Q: How can a small helical binder make a protein's surface trade water for side chains of matching shape and charge? The target here is a cyclophilin TM1367-like domain-containing protein from Candidatus Verstraetearchaeota.

Target sequence: MPSSKESEIPILIEFESAKAEGVLSRILSPRTVESIVGALPFTSRTFLWKEEIYFETPVSAGPEKPRSTVTPGTLAYWPPSRAFCVFFGDSQPYSPVNVVGKLVSPLEAVRRVKRGEWVTVRMKC

Starting minibinder: SEEEIRRVAAEILRLLEQLQAEAESSPSPESARWIRAVIQAFKPNLAEVLASDDSPEDKIKALEFLARFLSRVLAFVRANQ

In silico complex, binder last:
């Protein structure tokens, strides 16, 4: 089992209009993150919800220490819809999410993302 | 197919009607305003899927995602009324 430092996994989140870098962290949601890493790379279609980008994943995971409050830049997983979530503003989830990481790129990069863009999530080397 | 798109869209409309009813029956003006804000935030996502150039299969998958999302919002609203 990797240590807490070794459980940080850099990823690329590549939209049609923007490229963003993030890091997955096993600290809060280790089983969810493990499942996401095992499914990389995957491609999906984006939806916007206020200041949140959502897209479906091939991952099936239940709640794992879910949080009702997040900060801008949070990466999360929403179990009911199997969705990867990117929070880029002041919006809060309406139901608890598994926190899986943080954006490294500036929030401005993802503010350009439009509804319906294709997105690919992959491990950064 | 068009029939599948209509069926999922009808499900979404039914879920939106139920959320509207929850807002109207809410004992809290804050809760009602909050639910209505959720409904308004959802409409652009639905409109974009319906207007997109995506294949019928991709539209159905996107609509099914939106239906699952709304169903969870409705369950949350009902649990916290």
């Amino acid at each position: 089992m990797p240590s807490s430092k070794e459980s940080e996994i850099p990823i690329l989140i590549e939209f049609e209009s923007a490229k963003a870098e993030g890091v997955l962290s096993r600290i809060l949601s280790p089983r969810t993150v493990e499942s996401i890493v095992g499914a990389l790379p995957f491609t999906s279609r984006t939806f916007l919800w206020k200041e949140e980008i959502y897209f479906e994943t091939p991952v099936s995971a239940g709640p794992e220490k879910p949080r009702s409050t997040v900060t801008p830049g949070t990466l999360a997983y929403w179990p009911p819809s199997r969705a990867f979530c990117v929070f880029f503003g002041d919006s809060q989830p309406y139901s608890p999410v598994n926190v899986v990481g943080k954006l490294v790129s500036p929030l401005e990069a993802v503010r350009r993302v439009k509804r319906g863009e294709w997105v690919t999530v992959r491990m950064k080397c | 197919s068009e029939e599948e798109i209509r069926r999922v869209a009808a499900e979404i409309l039914r879920l939106l009607e139920q959320l509207q009813a929850e807002a109207e029956s809410s004992p809290s003006p804050e809760s009602a305003r909050w639910i209505r804000a959720v409904i308004q935030a959802f409409k652009p996502n639905l409109a974009e899927v319906l207007a997109s150039d995506d294949s019928p299969e991709d539209k159905i998958k996107a609509l099914e995602f939106l239906a699952r999302f709304l169903s969870r919002v409705l369950a949350f609203v009902r649990a916290n009324q």

A: The site mixes aromatic rings, which suit nonpolar partners, with charged groups that need polar ones. The binder faces it mainly with helices 2 and 3. All structures and binding changes here are a model's predictions, not measurements.

Q: What comes of swapping the binder's phenylalanine 42 to glutamate, valine 49 to isoleucine and alanine 62 to glutamine?

A: Computed binding goes down. Originally, binder Val49 rests on target Phe47, while Phe42 and Ala62 only graze the target. The variant has no reliable placement, so contacts cannot explain the loss.

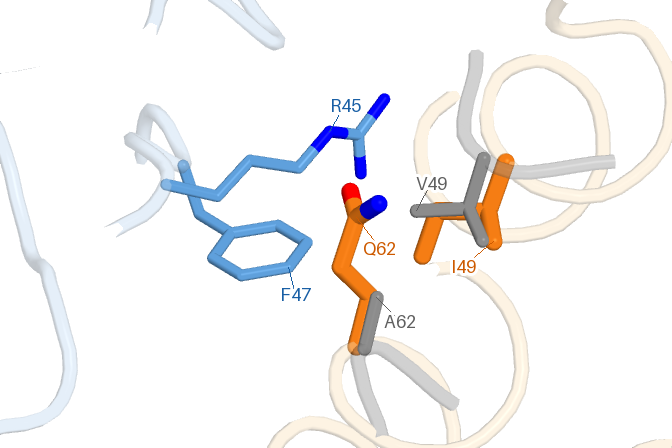
Alanine 62 to glutamine and valine 49 to isoleucine, overlaid on the earlier pose, with old side chains gray, new ones orange, and target Arg45 and Phe47 blue. Throughout, dashed lines are the polar contacts of just the one model drawn; the description keeps to bonds found in a majority of the models.

Q: And proline 44 to glycine with arginine 72 to asparagine?

A: Predicted binding is about unchanged. Glycine loses most of proline's contact with target Arg115, while asparagine keeps target Pro80 and adds Trp78, perhaps compensating. The starting design remains the current lead.

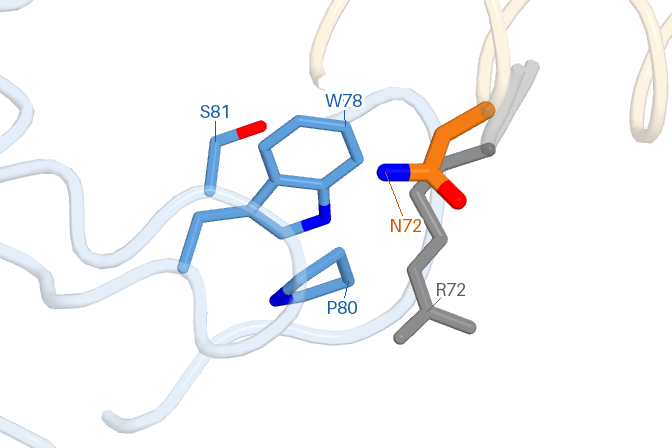
Arginine 72 to asparagine, beside target Trp78, Pro80 and Ser81.

Q: What about asparagine 45 to glutamate with arginine 72 to lysine?

A: This variant underperforms in silico. It replaces an amide that lies against target Phe47 and hydrogen-bonds to the target's Leu48 backbone, plus an arginine touching target Pro80. Where the replacements sit is uncertain.

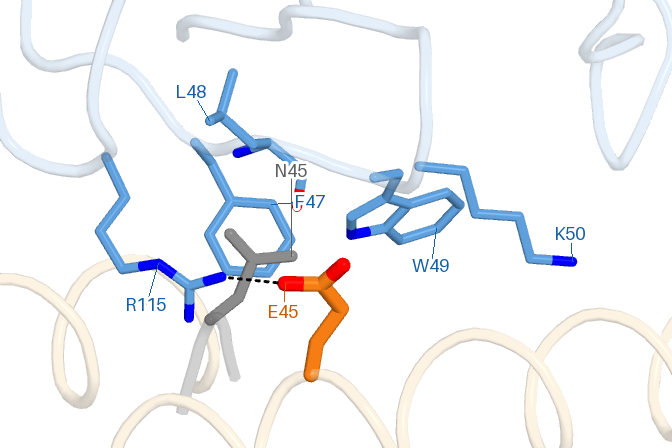
Asparagine 45 to glutamate, near target Phe47, Leu48 and Arg115.

Q: Tryptophan 34 to phenylalanine and phenylalanine 65 to tyrosine?

A: Computed binding holds roughly steady, and neither is kept. Binder position 34 moves from target Tyr94 to Trp78, Pro80 and Ser95. The new tyrosine retains target Glu56 but loses Phe47, Tyr54 and Ser81, so gains may offset losses.

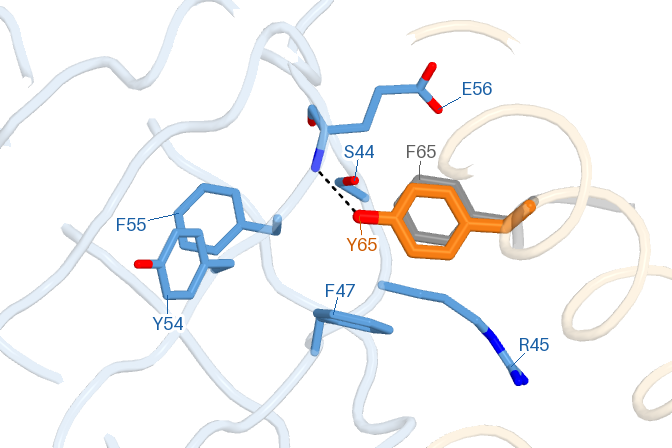
Phenylalanine 65 to tyrosine, with the old binder overlaid on the new pose, near target Phe47, Tyr54 and Glu56.

Q: How do glutamate 48 to tyrosine and phenylalanine 76 to leucine fare?

A: They perform about like the current lead in silico, so it stays. Tyrosine keeps contact with target Arg115 and adds Gly116, while leucine trades target Ser95 for Trp78 and Tyr94.

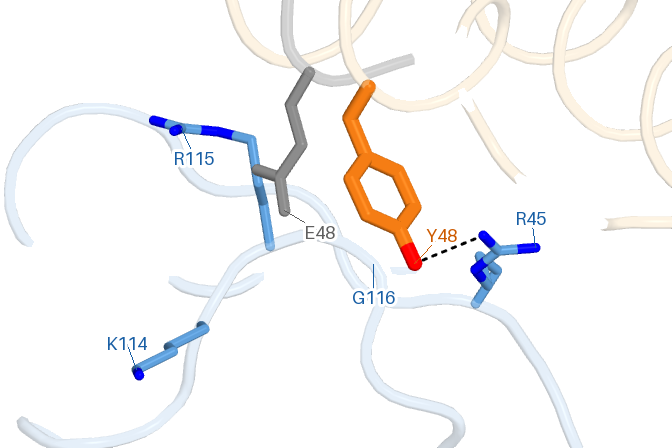
Glutamate 48 to tyrosine, beside target Arg115 and Gly116.

Q: What about phenylalanine 42 to valine with asparagine 45 to glutamate?

A: This variant is predicted to bind far more tightly and becomes the current lead. On helix 2, glutamate exchanges asparagine's contacts for a salt bridge with target Arg45, while valine only brushes target Phe47. The binder shifts, and its Ser31 hydrogen-bonds to target Tyr94. The same glutamate underperforms alongside binder Lys72, so context seems to matter; a smaller residue 42 may let the helix settle.

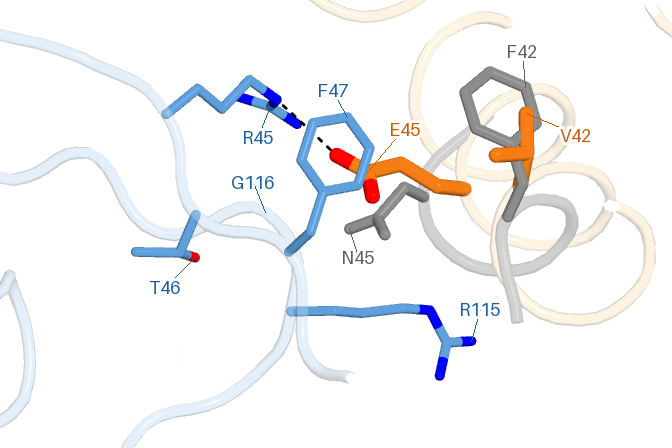
Asparagine 45 to glutamate and phenylalanine 42 to valine, with the old binder overlaid on the new pose, near target Arg45 and Phe47.

Q: Lysine 61 to phenylalanine and phenylalanine 69 to tryptophan?

A: Computed binding drops sharply, with no dependable pose. In the current lead, the lysine skims target Trp118 and the phenylalanine sits against target Phe47 and Ser81. Tryptophan may be too bulky there, though neither swap is isolated.

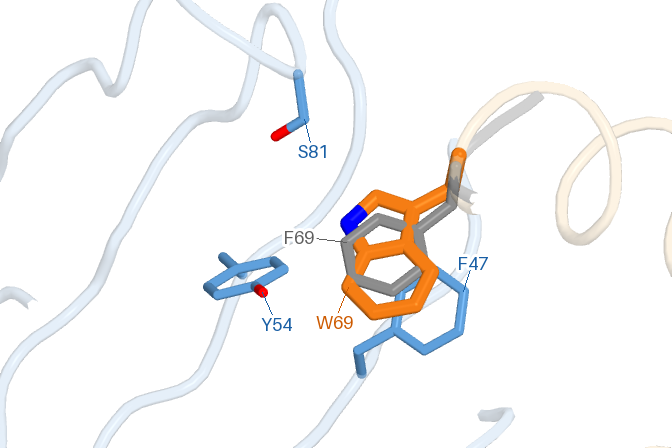
Phenylalanine 69 to tryptophan, overlaid on the earlier pose near target Phe47, Tyr54 and Ser81.

Q: And valine 49 to isoleucine, lysine 61 to valine and phenylalanine 76 to tryptophan?

A: The trio outperforms the current lead in silico and is carried forward. On helix 3, valine packs against target Trp118, which lysine hardly reaches. Where phenylalanine meets target Trp78, Pro80, Tyr94 and Ser95, tryptophan covers target Pro63, Pro79 and Pro80, plausibly because proline rings stack well on broad aromatic faces. Isoleucine makes no lasting contact. The pose shifts, and binder Glu45 switches from target Arg45 to Arg115.

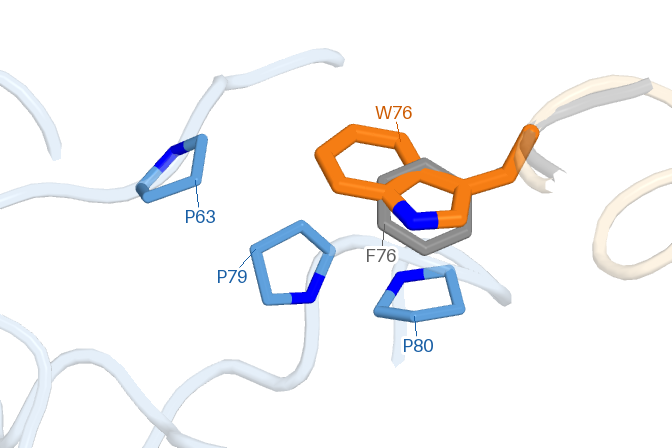
Phenylalanine 76 to tryptophan, with the old binder overlaid on the new pose, near target Pro63, Pro79 and Pro80.

Q: What happens with glutamate 45 to asparagine and tryptophan 76 to tyrosine?

A: They are predicted to destabilize the complex greatly. Neutral asparagine touches target Phe47 but forfeits the salt bridge to target Arg115. The smaller tyrosine keeps target Pro79 and Pro80 but loses Pro63. Either loss could matter.

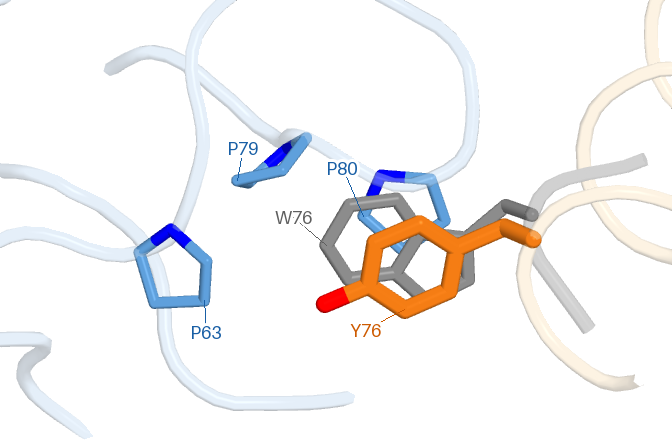
Tryptophan 76 to tyrosine, beside target Pro63, Pro79 and Pro80.

Q: Valine 42 to glutamate and proline 44 to valine?

A: Computed binding goes up, making this the current lead. Binder position 42 leaves target Trp49 to lie against target Phe47 and hydrogen-bond with Tyr54, whose hydroxyl suits a carboxylate. Binder Val44 takes up target Trp49, where proline has no steady contact, and removing proline may also steady helix 2. Binder Glu42 appears in an earlier losing variant too, so any benefit probably depends on its surroundings.

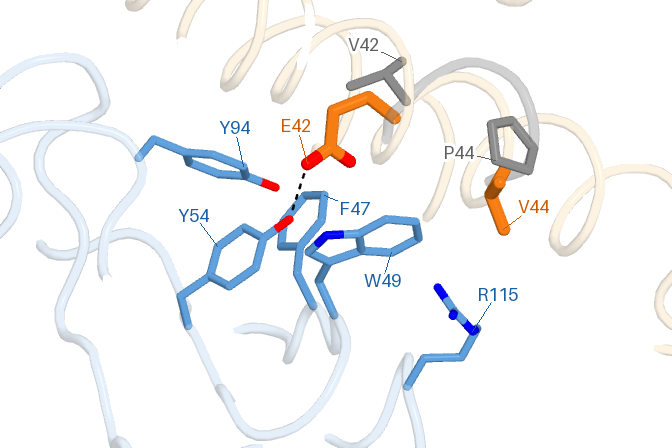
Valine 42 to glutamate and proline 44 to valine, near target Phe47, Trp49 and Tyr54.

Q: How about valine 61 to tyrosine, arginine 68 to tyrosine and valine 73 to threonine?

A: By the model, this variant is far less likely to bind, and its placement is unresolved. It gives up arginine's salt bridge with target Glu56, and may disturb the valines' nonpolar packing on target Trp118, Trp78 and Pro80.

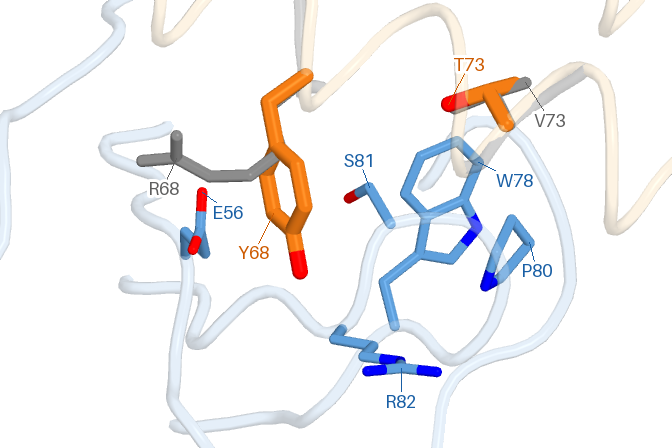
Arginine 68 to tyrosine and valine 73 to threonine, overlaid on the earlier pose near target Glu56, Trp78 and Pro80.

Q: Phenylalanine 65 to tyrosine with arginine 68 to leucine?

A: Predicted binding is much weaker, without a trustworthy pose. Binder Phe65 normally lies against target Ser44, Arg45 and Trp118. Tyrosine is tolerated there in an earlier variant, so suspicion leans toward leucine, which cannot form the salt bridge with target Glu56.

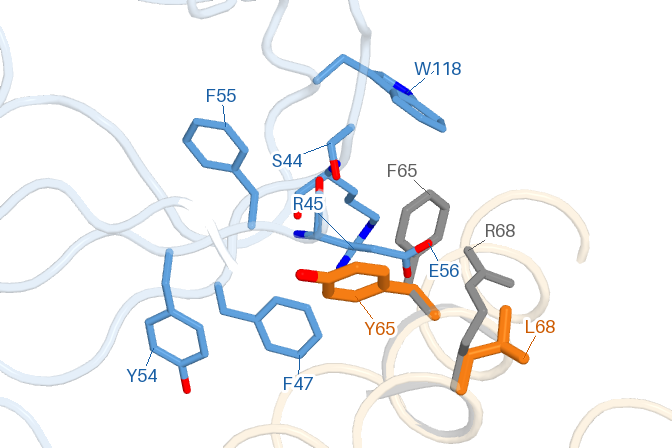
Phenylalanine 65 to tyrosine and arginine 68 to leucine, overlaid on the earlier pose near target Arg45, Glu56 and Trp118.

Q: What of valine 38 to leucine, glutamate 42 to aspartate and arginine 72 to phenylalanine?

A: They underperform badly in silico. The original residues contact target Tyr94, Tyr54 and Arg82, respectively. The shorter aspartate might miss glutamate's hydrogen bond, but with no clear pose the cause stays open.

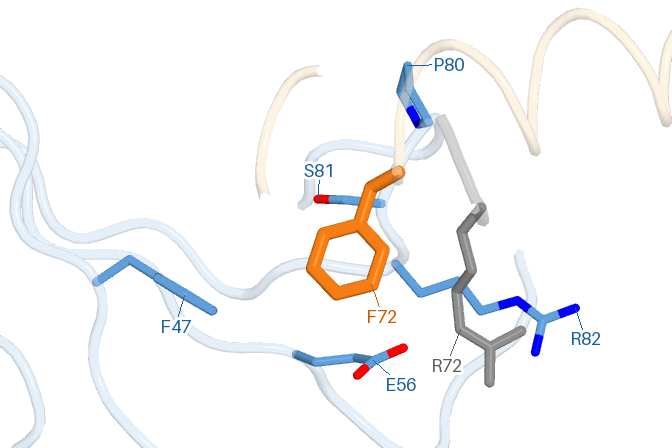
Arginine 72 to phenylalanine, near target Ser81 and Arg82.

Q: Glutamine 40 to arginine, glutamate 45 to isoleucine and phenylalanine 69 to tryptophan?

A: Computed binding falls steeply, and no convincing arrangement emerges. In the current lead, the glutamine touches target Trp49, the glutamate pairs with target Arg45 and Arg115, and the phenylalanine nestles among target Phe47, Tyr54 and Trp78. Lost charge pairing and crowding are both plausible.

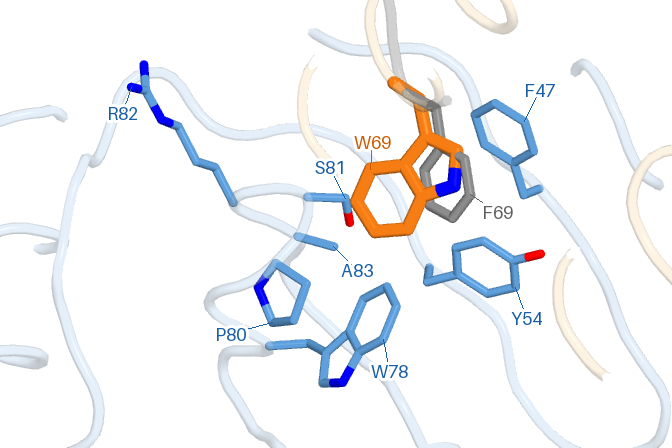
Phenylalanine 69 to tryptophan, overlaid on the earlier pose near target Phe47, Tyr54 and Trp78.

Q: And alanine 37 to valine, glutamate 45 to leucine and phenylalanine 69 to serine?

A: This variant is predicted to bind far more weakly and cannot be placed reliably. Valine adds bulk where alanine meets target Tyr94, leucine cannot form glutamate's salt bridges, and small, polar serine probably leaves the target's aromatic cluster uncovered.

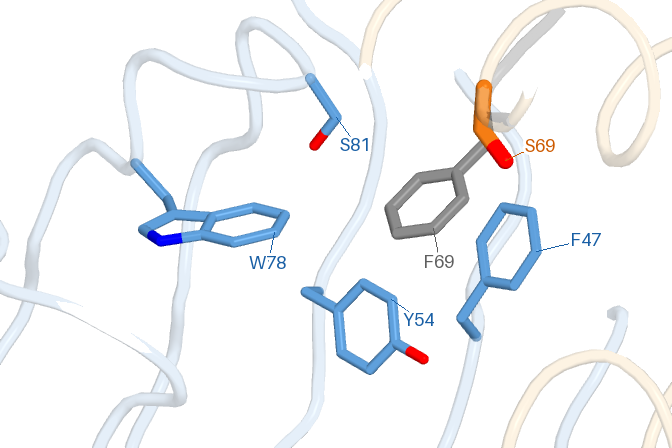
Phenylalanine 69 to serine, overlaid on the earlier pose near target Phe47, Tyr54 and Trp78.

Q: Glutamate 45 to proline, arginine 68 to methionine and phenylalanine 69 to tyrosine?

A: The model makes binding much less likely. The binder lands elsewhere, with proline on target Thr71, methionine on target Glu8 and Val23, and tyrosine on target Lys102 and Val104. Losing salt bridges from both helices may unmoor it.

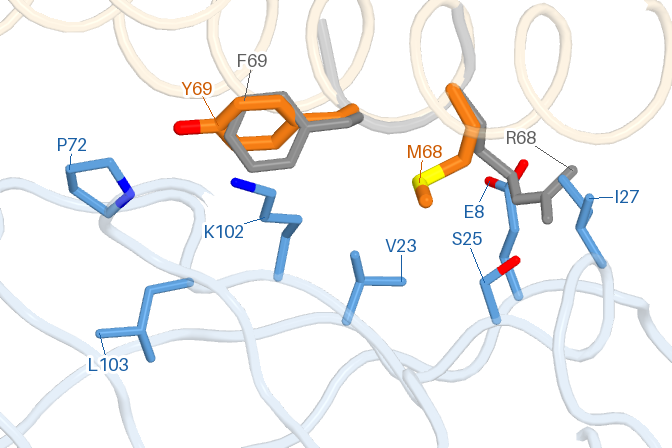
Phenylalanine 69 to tyrosine and arginine 68 to methionine, with the old binder overlaid on the new pose, near target Glu8, Val23 and Lys102.

Q: What about phenylalanine 65 to leucine with arginine 72 to glutamate?

A: The pair is predicted to destabilize the complex severely, leaving the pose uncertain. Binder Arg72 sits near the like charge of target Arg82, so glutamate looks suitable. Losing arginine's packing, or phenylalanine's against target Trp118, may outweigh that attraction.

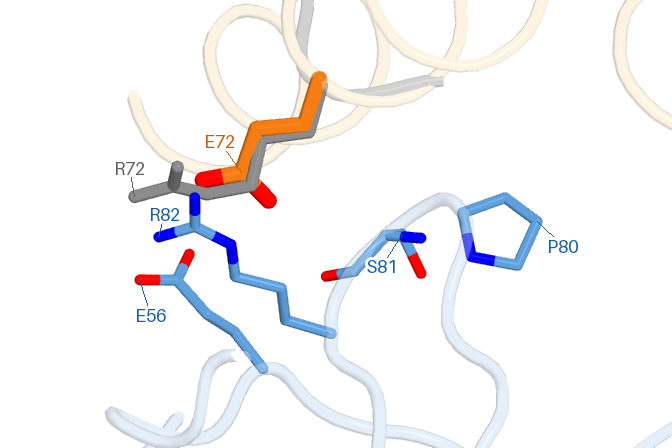
Arginine 72 to glutamate, overlaid on the earlier pose near target Glu56, Ser81 and Arg82.

Q: Which variant ranks highest overall?

A: The one carrying Glu42, Val44, Glu45, Ile49, Val61 and Trp76, which is predicted to bind far more tightly than the start.

Its sequence: SEEEIRRVAAEILRLLEQLQAEAESSPSPESARWIRAVIQAEKVELAEILASDDSPEDKIVALEFLARFLSRVLAWVRANQ

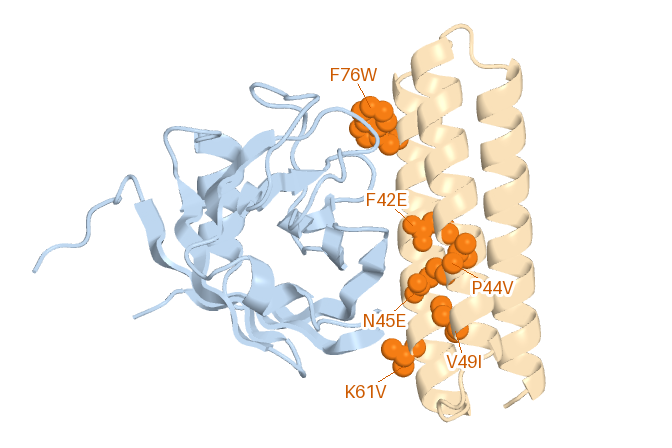
The whole complex, with the target pale blue, the binder pale orange and side chains that differ from the start as orange spheres.

Q: So what does this target want from a binder?

A: The predictions favor fitted nonpolar packing: binder Phe69 amid target Phe47, Tyr54 and Trp78; binder Trp34, Val73 and Trp76 around target Pro80; binder Val61 and Phe65 on target Trp118; and binder Val44 on target Trp49. They also favor matched polar groups, with binder Glu45 meeting target Arg45 and Arg115, binder Arg68 meeting target Glu56, and binder Glu42 accepting a hydrogen bond from target Tyr54.

Once that arrangement is in place, they disfavor removing the binder's charges at 45 or 68, or replacing its Phe69 with something larger or more polar. Because the swaps come in groups, each position's share remains an inference.